# Side-chain swaps in an antibody Fv against a bacterial plasmid stabilization protein

The starting design is an antibody Fv with no well-defined position on its target, a bacterial plasmid stabilization system protein, so none of its contacts can be trusted. All structures here are generated by a model, and every effect on binding is predicted from them rather than measured.

Target sequence: MRIEIKASFVKDLKTVPKDFREKITTVICTMEQASNLSNLTGIKKLKGYQNFYRIQVGAYRLGFVLEENTIVLVRFLHRKEIYRFFP

Starting design: VH: EVQLVESGGGLVKPGGSLRLSCAASGFTFSSYYMHWVRQTPEKRLEWVATIYHDGSSTYFPDSVKGRFTISRDNAKNSLYLQMNSLRAEDTAVYYCARAEALFGVPILRVMDVWGQGTTVTVSS VL: DIVMTQTPLSLSVTPGQPASISCKSSQRDRYTNVDPEVNWYLQKPGQSPQLLIYYADDRFSGVPDRFSGSGSGTDFTLKISRVEAEDVGVYYCMQESDYPYTFGGGTKVEIK

This is the structural model for those sequences.
């Protein structure tokens, strides 16, 4: 699937520890190679929102939107913070 | 000092092929996504190709998809653009560009370092 | 494809005076609650492009603070508070919000 990245995601990375930055790189590579969301582990659709998802990455959550065959990376925040800002 | 140096440009007839090279130095080449961007005679900038840091994925606009191939050799710090079935509209200065790797994450598309360019002319 | 329209096409500025360059995208960002992904490049005469501003308003390392970027929705602006002789060249905006990535047509800045 194609990956697009929002400036908010990039700005979130400024606060993320190095080991989780490395883990998110692996998750992004997996997303690019995947043909659909069922190939991804730790995924949940956000209740009450169309096409909004999150993936668990340890204590962090990757918030994204799926449009057709494009994954749009929006947020990458600690589990205690993400749902205050995503969606 | 971070440097990118393109080579392999020249004059080629329509339908011909050309291989461009980009030599990288002064940084860990294998940690960065790389792009090719071209500048037309009218001075328009056009994105041409992207390759991931490990070569696992490549991307192209429809205008060159199926005709151009991007590759890299991380052991040689080199980026390549194979151009086939060349057309007059492919005439341009071709730049290689490094994608910024924010905090060591090779995900940005922002082009923080550009080479000097190599000229490709497609003409009868 | 997103079309990036720059105005003016050229700009002649007296040294020390401000300059402003507009870049308009043909489409809104799909996510109104996220920052825009518009970058600004300068190509000085005889040189390759160099990065000035990324993500609308973040100044790249080493870029003088007389350069600033702003924007929202479809409207983005690059400002030079006091133009210097070394600022001459062609300024390009670029969007990376949607595939394929596209550049504006350029704005030539000259000294009067």

Numbering is sequential along each chain rather than by an antibody scheme. Binder residues are marked VH or VL, and residues without a chain label belong to the target. Each mutant is built on the current lead, the best design so far, and compared with it.

## VL D29E

This swap lengthens VL Asp29 in CDR-L1 by one methylene and keeps its charge. The aspartate has no reliable partner. As long as D29E is included, the binder is predicted to underperform the current lead. The pose remains unsettled, so contacts cannot explain the loss. The aspartate stays.

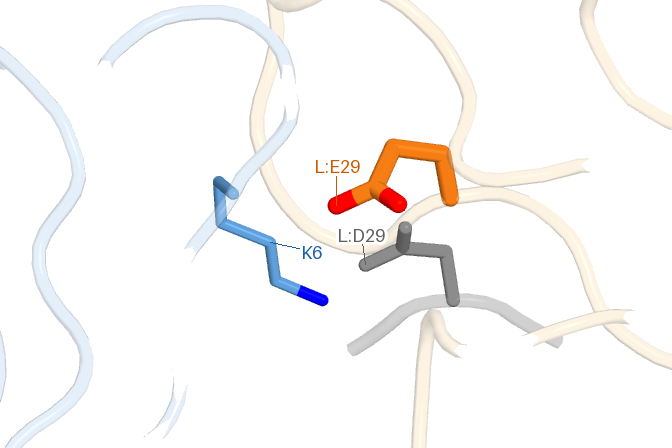
VL D29E near target Lys6, with the old side chain in gray, the new one in orange and the target in blue. Throughout, dashed lines are the polar contacts of just the one model drawn; a bond that most other predictions lack is treated as absent in the text.

## VL R30E

The neighboring VL Arg30, also without assignable contacts, becomes glutamate, reversing its charge. Here is what R30E does in the model: it lowers affinity. The Fv still finds no definite placement, which leaves the cause open, and the swap is dropped.

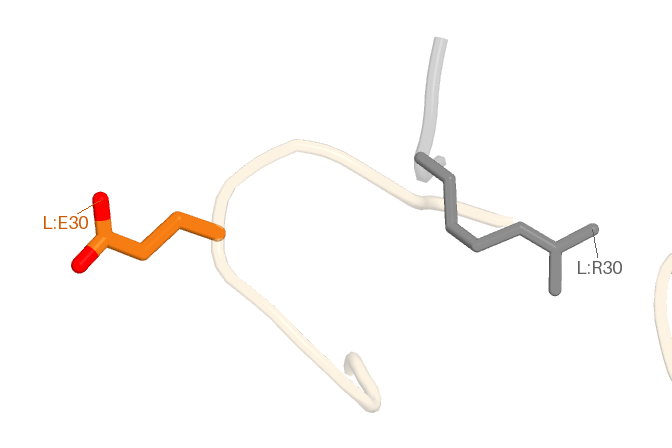
VL R30E, with the old binder laid onto the new pose and no target residue close enough to draw.

## VH S57R

In CDR-H2, small VH Ser57, whose partners are unknown, gives way to a long, positive arginine. The predicted effect is that binding gets neither stronger nor weaker. No dependable interface emerges around the added charge, and the serine is kept.

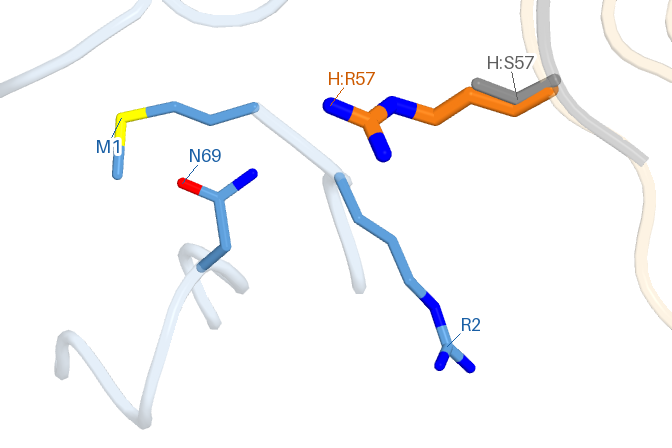
VH S57R near target Met1, Arg2 and Asn69, with the old binder laid onto the new pose.

## VL D35E

VL Asp35 in CDR-L1, which cannot yet be placed against the target, becomes glutamate. With D35E included, the binder is expected to track the current lead closely. The longer acid leaves the docking just as uncertain and is not carried forward.

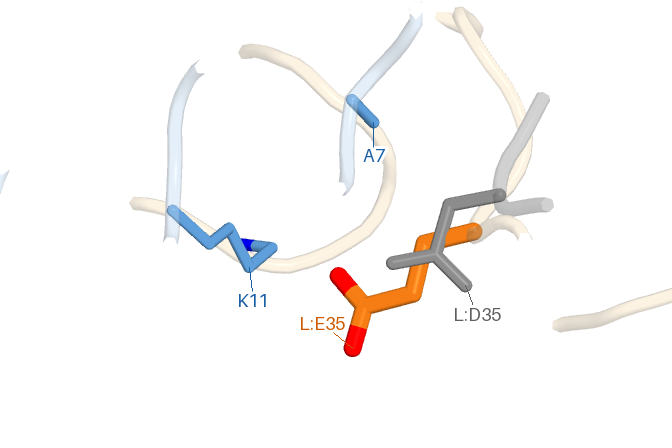
VL D35E beside target Ala7 and Lys11.

## VL E37I

This swap trades the charge of VL Glu37 in CDR-L1 for a branched hydrocarbon, again with no established contacts to go on. The computed result is that affinity stays about the same. Without a settled pose, there is no telling whether gains and losses cancel. The starting design remains the current lead.

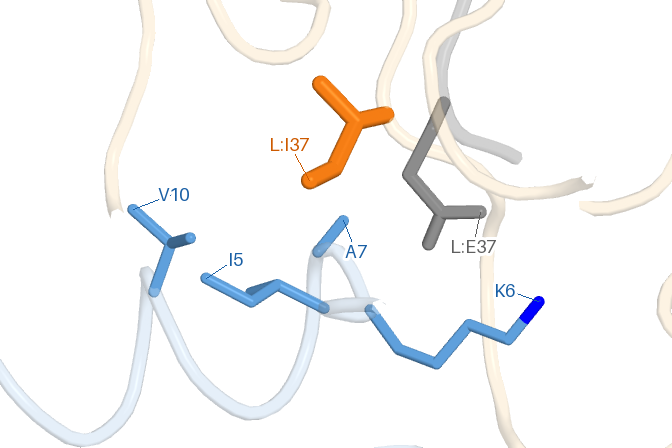
VL E37I with target Ile5, Lys6, Ala7 and Val10.

## VL T32P

VL Thr32, in the middle of CDR-L1 and with no known partner, becomes proline. The predicted effect is that binding gets far stronger.

The Fv now takes a definite pose, yet the proline only grazes Pro87, the target's last residue. That seems too little to account for so large a gain. Proline restricts the backbone, so it plausibly holds the loop in a shape that lets its neighbors engage. This mutant becomes the current lead.

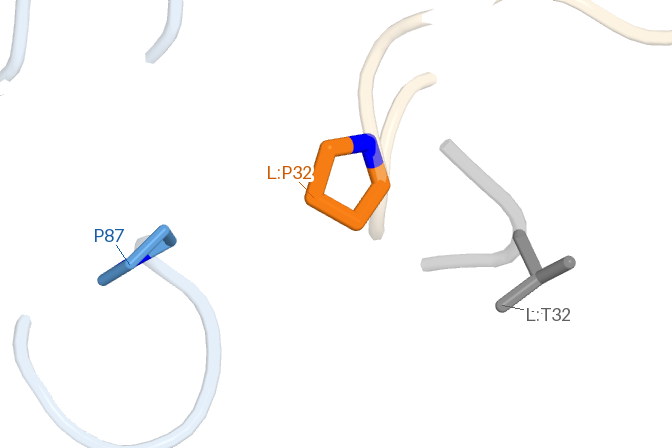
VL T32P near target Pro87, with the old binder laid onto the new pose.

## VH R109Y

VH Arg109 in CDR-H3 forms a salt bridge with Glu4, on the target's first strand, and here becomes tyrosine. As long as R109Y is present, the binder is predicted to bind less well than the current lead.

The tyrosine rests against Val10, and the salt bridge is gone. VH Tyr52 and VH Tyr59 also lose their hydrogen bonds to Glu4, and the backbone of VL Asn33 lets go of Arg75. New hydrogen bonds from VH Tyr33 and VH His53 to Glu32 apparently do not compensate. Losing the charge pair is a likely part of the cost, and the arginine stays.

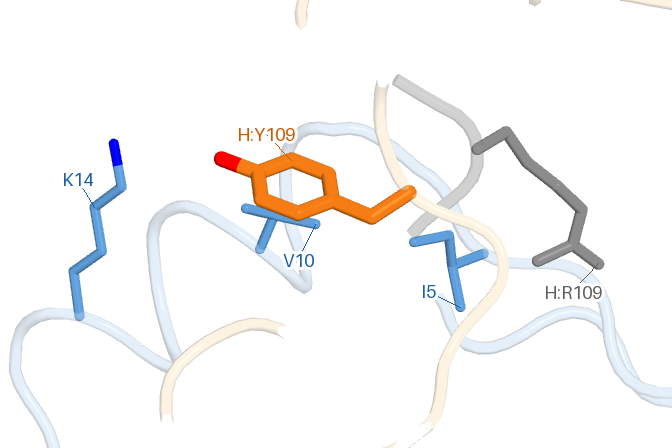
VH R109Y with target Ile5, Val10 and Lys14, with the old binder laid onto the new pose.

## VH A99G and VL D35W

VH Ala99 in CDR-H3, which has no lasting target contact, becomes glycine. Alongside it, VL Asp35, now lying against Ala7, Ser8 and Lys11 on a target helix, becomes tryptophan. Here is what the pair does in the model: it raises affinity.

The glycine stays clear of the target, while the tryptophan covers the same residues as the aspartate did. Elsewhere, VH Tyr52 and VH Tyr59 give up their hydrogen bonds to Glu4. VH Tyr52 now leans on Glu32, and both it and VH His53 hydrogen-bond to that acid. The broad indole may cover the helix better, or the glycine may let CDR-H3 settle differently, but neither swap is tested alone. Both enter the current lead.

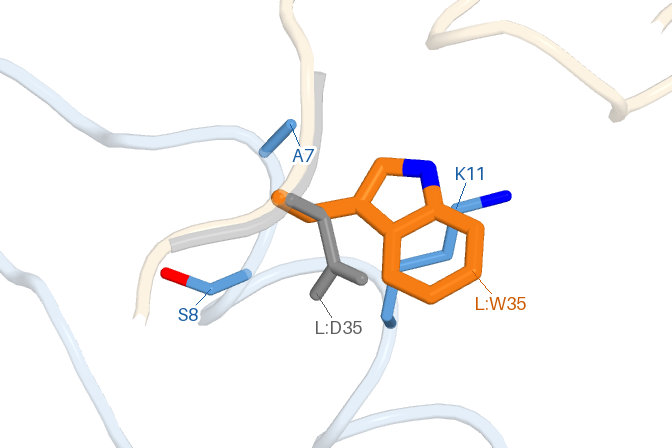
VL D35W against target Ala7, Ser8 and Lys11.

## VH G104A and VL V34A

VH Gly104 in CDR-H3 hydrogen-bonds through its backbone to Thr25, and VL Val34 in CDR-L1 brushes Ser8 and Val74. Both become alanine. The expected effect is that binding gets weaker.

VH Ala104 loses hold of the target, and VL Ala34 only skims Lys6. VH Leu108 comes away from Ile5, although VH Tyr59 gains a hydrogen bond to Arg2. Glycine may allow a loop shape that alanine disfavors, but the smaller VL side chain could also be responsible. Neither swap is kept.

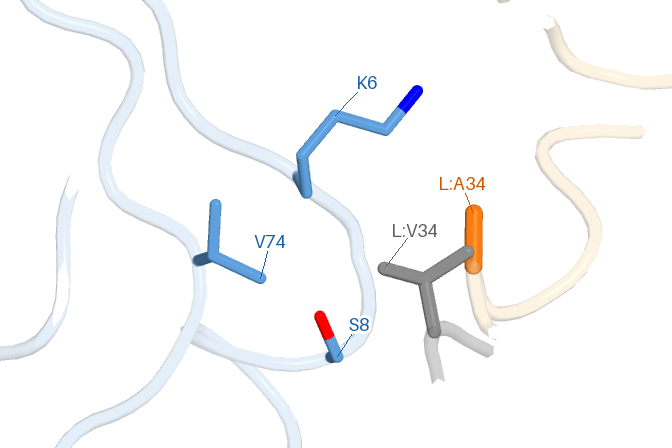
VL V34A with target Lys6, Ser8 and Val74.

## VH I107W

VH Ile107 in CDR-H3, which touches only Ile3, becomes tryptophan. With I107W included, the binder is predicted to outbind the current lead.

The indole spans Ile3 and Ile5 on the strand and Ile28, Cys29 and Glu32 on a helix, and it hydrogen-bonds to Glu32. VH Phe103 gains contact with Val10, while VH Val105 leaves Ile28. Tryptophan seems to suit this site because it fills a wide nonpolar patch while offering a ring NH to the acid at its edge. The swap joins the current lead.

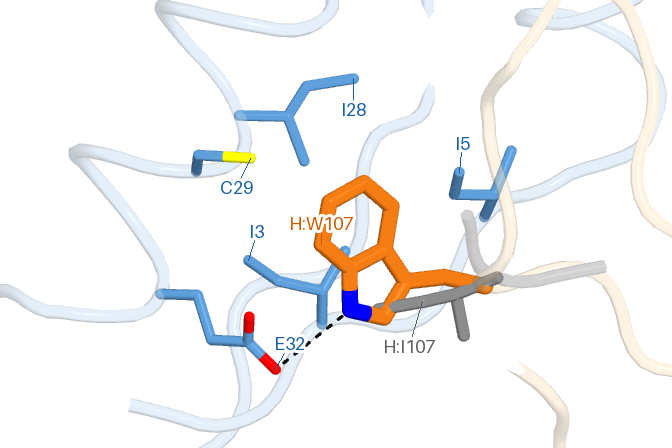
VH I107W among target Ile3, Ile5, Ile28, Cys29 and Glu32.

## VH Y52R and VL N33D

VH Tyr52 in CDR-H2 lies against Arg2 and Glu32 and hydrogen-bonds to Glu32 and the backbone of Ile3. VL Asn33 in CDR-L1 contacts Phe85, hydrogen-bonds to the backbone of Pro87 and uses its own backbone to bond with Arg75. They become arginine and aspartate, respectively. The computed result is a steep drop in affinity.

The arginine forms a salt bridge with Glu32 but keeps none of the tyrosine's other partners, and the aspartate disengages. VH Tyr33 and VH His53 lose their hydrogen bonds to Ile3 and Glu32, respectively, and VH Tyr59 replaces VH Ser57 in packing against Arg2. A new charge pair appears to be a poor trade for these networks, and an acid may be unwelcome near the target's C-terminus. The damage cannot be divided between the swaps, and both are dropped.

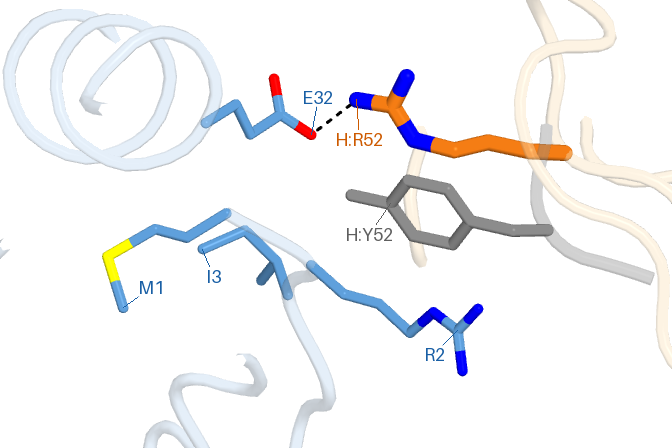
VH Y52R with target Met1, Arg2, Ile3 and Glu32.

## VH V105L

VH Val105 in CDR-H3, in light contact with Ile5 and Leu13, grows to leucine. The predicted effect is that binding stays much as it is. The leucine settles against Thr25 instead, which suggests an even exchange of modest contacts. The current lead keeps its valine.

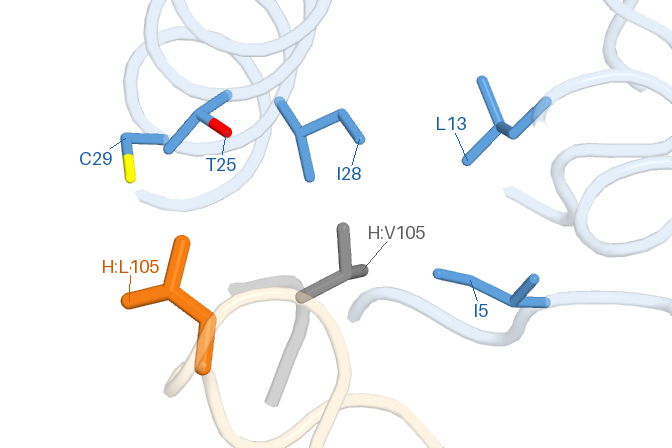
VH V105L with target Ile5, Leu13, Thr25, Ile28 and Cys29.

## VH Y59H

VH Tyr59 in CDR-H2 only just reaches Arg2 and Glu4, and here becomes histidine. As long as Y59H is included, the binder is expected to fall short of the current lead.

The histidine retains a faint contact with Glu4. The larger changes are nearby: VH Tyr52 loses its hydrogen bonds to Glu32 and the Ile3 backbone, and VH Arg109 no longer packs against Glu4. The tyrosine may therefore act as a brace for its neighbors, and it stays.

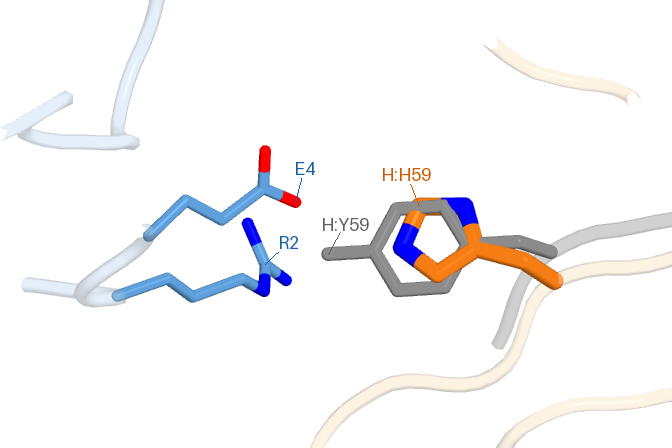
VH Y59H near target Arg2 and Glu4.

## VL E96G

VL Glu96 in CDR-L3 has no persistent contact with the target, and this swap removes its side chain. Here is what E96G does in the model: it lowers affinity.

The glycine does not engage the target either. VH Val105 gains contact with Ile5, but CDR-H2 loosens: VH Tyr52 loses its bond to the Ile3 backbone, VH His53 its bond to Glu32, and VH Ser57 its packing against Arg2. The effect looks indirect, perhaps through how the VL and VH loops support each other. The swap is discarded.

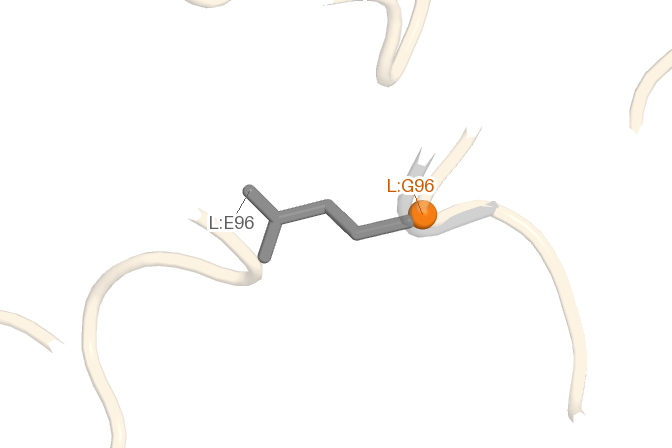
VL E96G, with no target residue close enough to draw.

## VH Y52W

VH Tyr52, which sits against Arg2 and links the Ile3 backbone to Glu32 through hydrogen bonds, now changes alone, to tryptophan. The predicted effect is that binding gets far weaker.

The indole touches Arg2 and Ile3 but makes neither hydrogen bond. VH Ser57 also stops packing against Arg2, as does VH Arg109 against Glu4. Together with the arginine mutant, this suggests that the site depends on tyrosine's size and its hydroxyl, which can both donate and accept. The current lead stands.

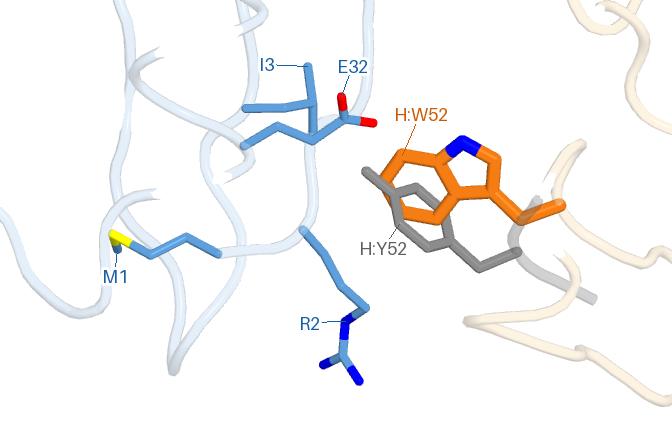
VH Y52W with target Met1, Arg2, Ile3 and Glu32.

## The final design

The best design carries VL T32P, VL D35W, VH A99G and VH I107W. It is predicted to bind far better than the start, with moderate confidence in the modelled interface.

Final design: VH: EVQLVESGGGLVKPGGSLRLSCAASGFTFSSYYMHWVRQTPEKRLEWVATIYHDGSSTYFPDSVKGRFTISRDNAKNSLYLQMNSLRAEDTAVYYCARGEALFGVPWLRVMDVWGQGTTVTVSS VL: DIVMTQTPLSLSVTPGQPASISCKSSQRDRYPNVWPEVNWYLQKPGQSPQLLIYYADDRFSGVPDRFSGSGSGTDFTLKISRVEAEDVGVYYCMQESDYPYTFGGGTKVEIK

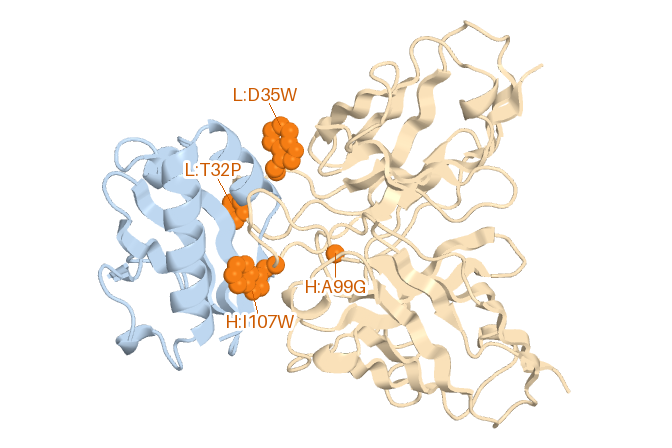
The whole final complex, with the target in pale blue, the binder in pale orange and the side chains that differ from the start as orange spheres.

## What this target wants from a binder

The predictions favor large nonpolar CDR-H3 side chains across the target's first strand and adjoining helices. VH Trp107 covers the patch from Ile3 to Glu32, VH Leu108 meets Ile5 and Val10, and VH Phe103 lies against Val10, Leu13, Lys14 and Arg21.

Beside that patch, they favor precisely placed polar groups. VH Tyr52 and VH Tyr33 bond to the Ile3 backbone, VH Tyr52 and VH His53 to Glu32, and positive VH Arg109 pairs with Glu4.

In CDR-L1, they favor VL Pro32, probably for loop shape, flanked by VL Tyr31 on Lys6, Val65 and Val72 and neutral VL Asn33 at the target's C-terminus. VL Trp35 covers the helix at Ala7, though its benefit is seen only together with VH Gly99. Complementary charges complete the modelled interface: VL Asp29 and VL Glu37 meet Lys6, VL Asp57 and VL Asp58 meet Lys11, VL Asp58 also reaches Lys14, and VL Arg30 pairs with Glu67.

The predictions argue against replacing VH Tyr52 with a bulkier ring or giving up the salt bridge to Glu4. Paired swaps also suggest caution over adding charge at VH Tyr52 or VL Asn33, or placing alanine at VH Gly104 or VL Val34. Finally, they favor keeping VH Tyr59 and VL Glu96, which make little or no contact themselves but appear to support the residues that do.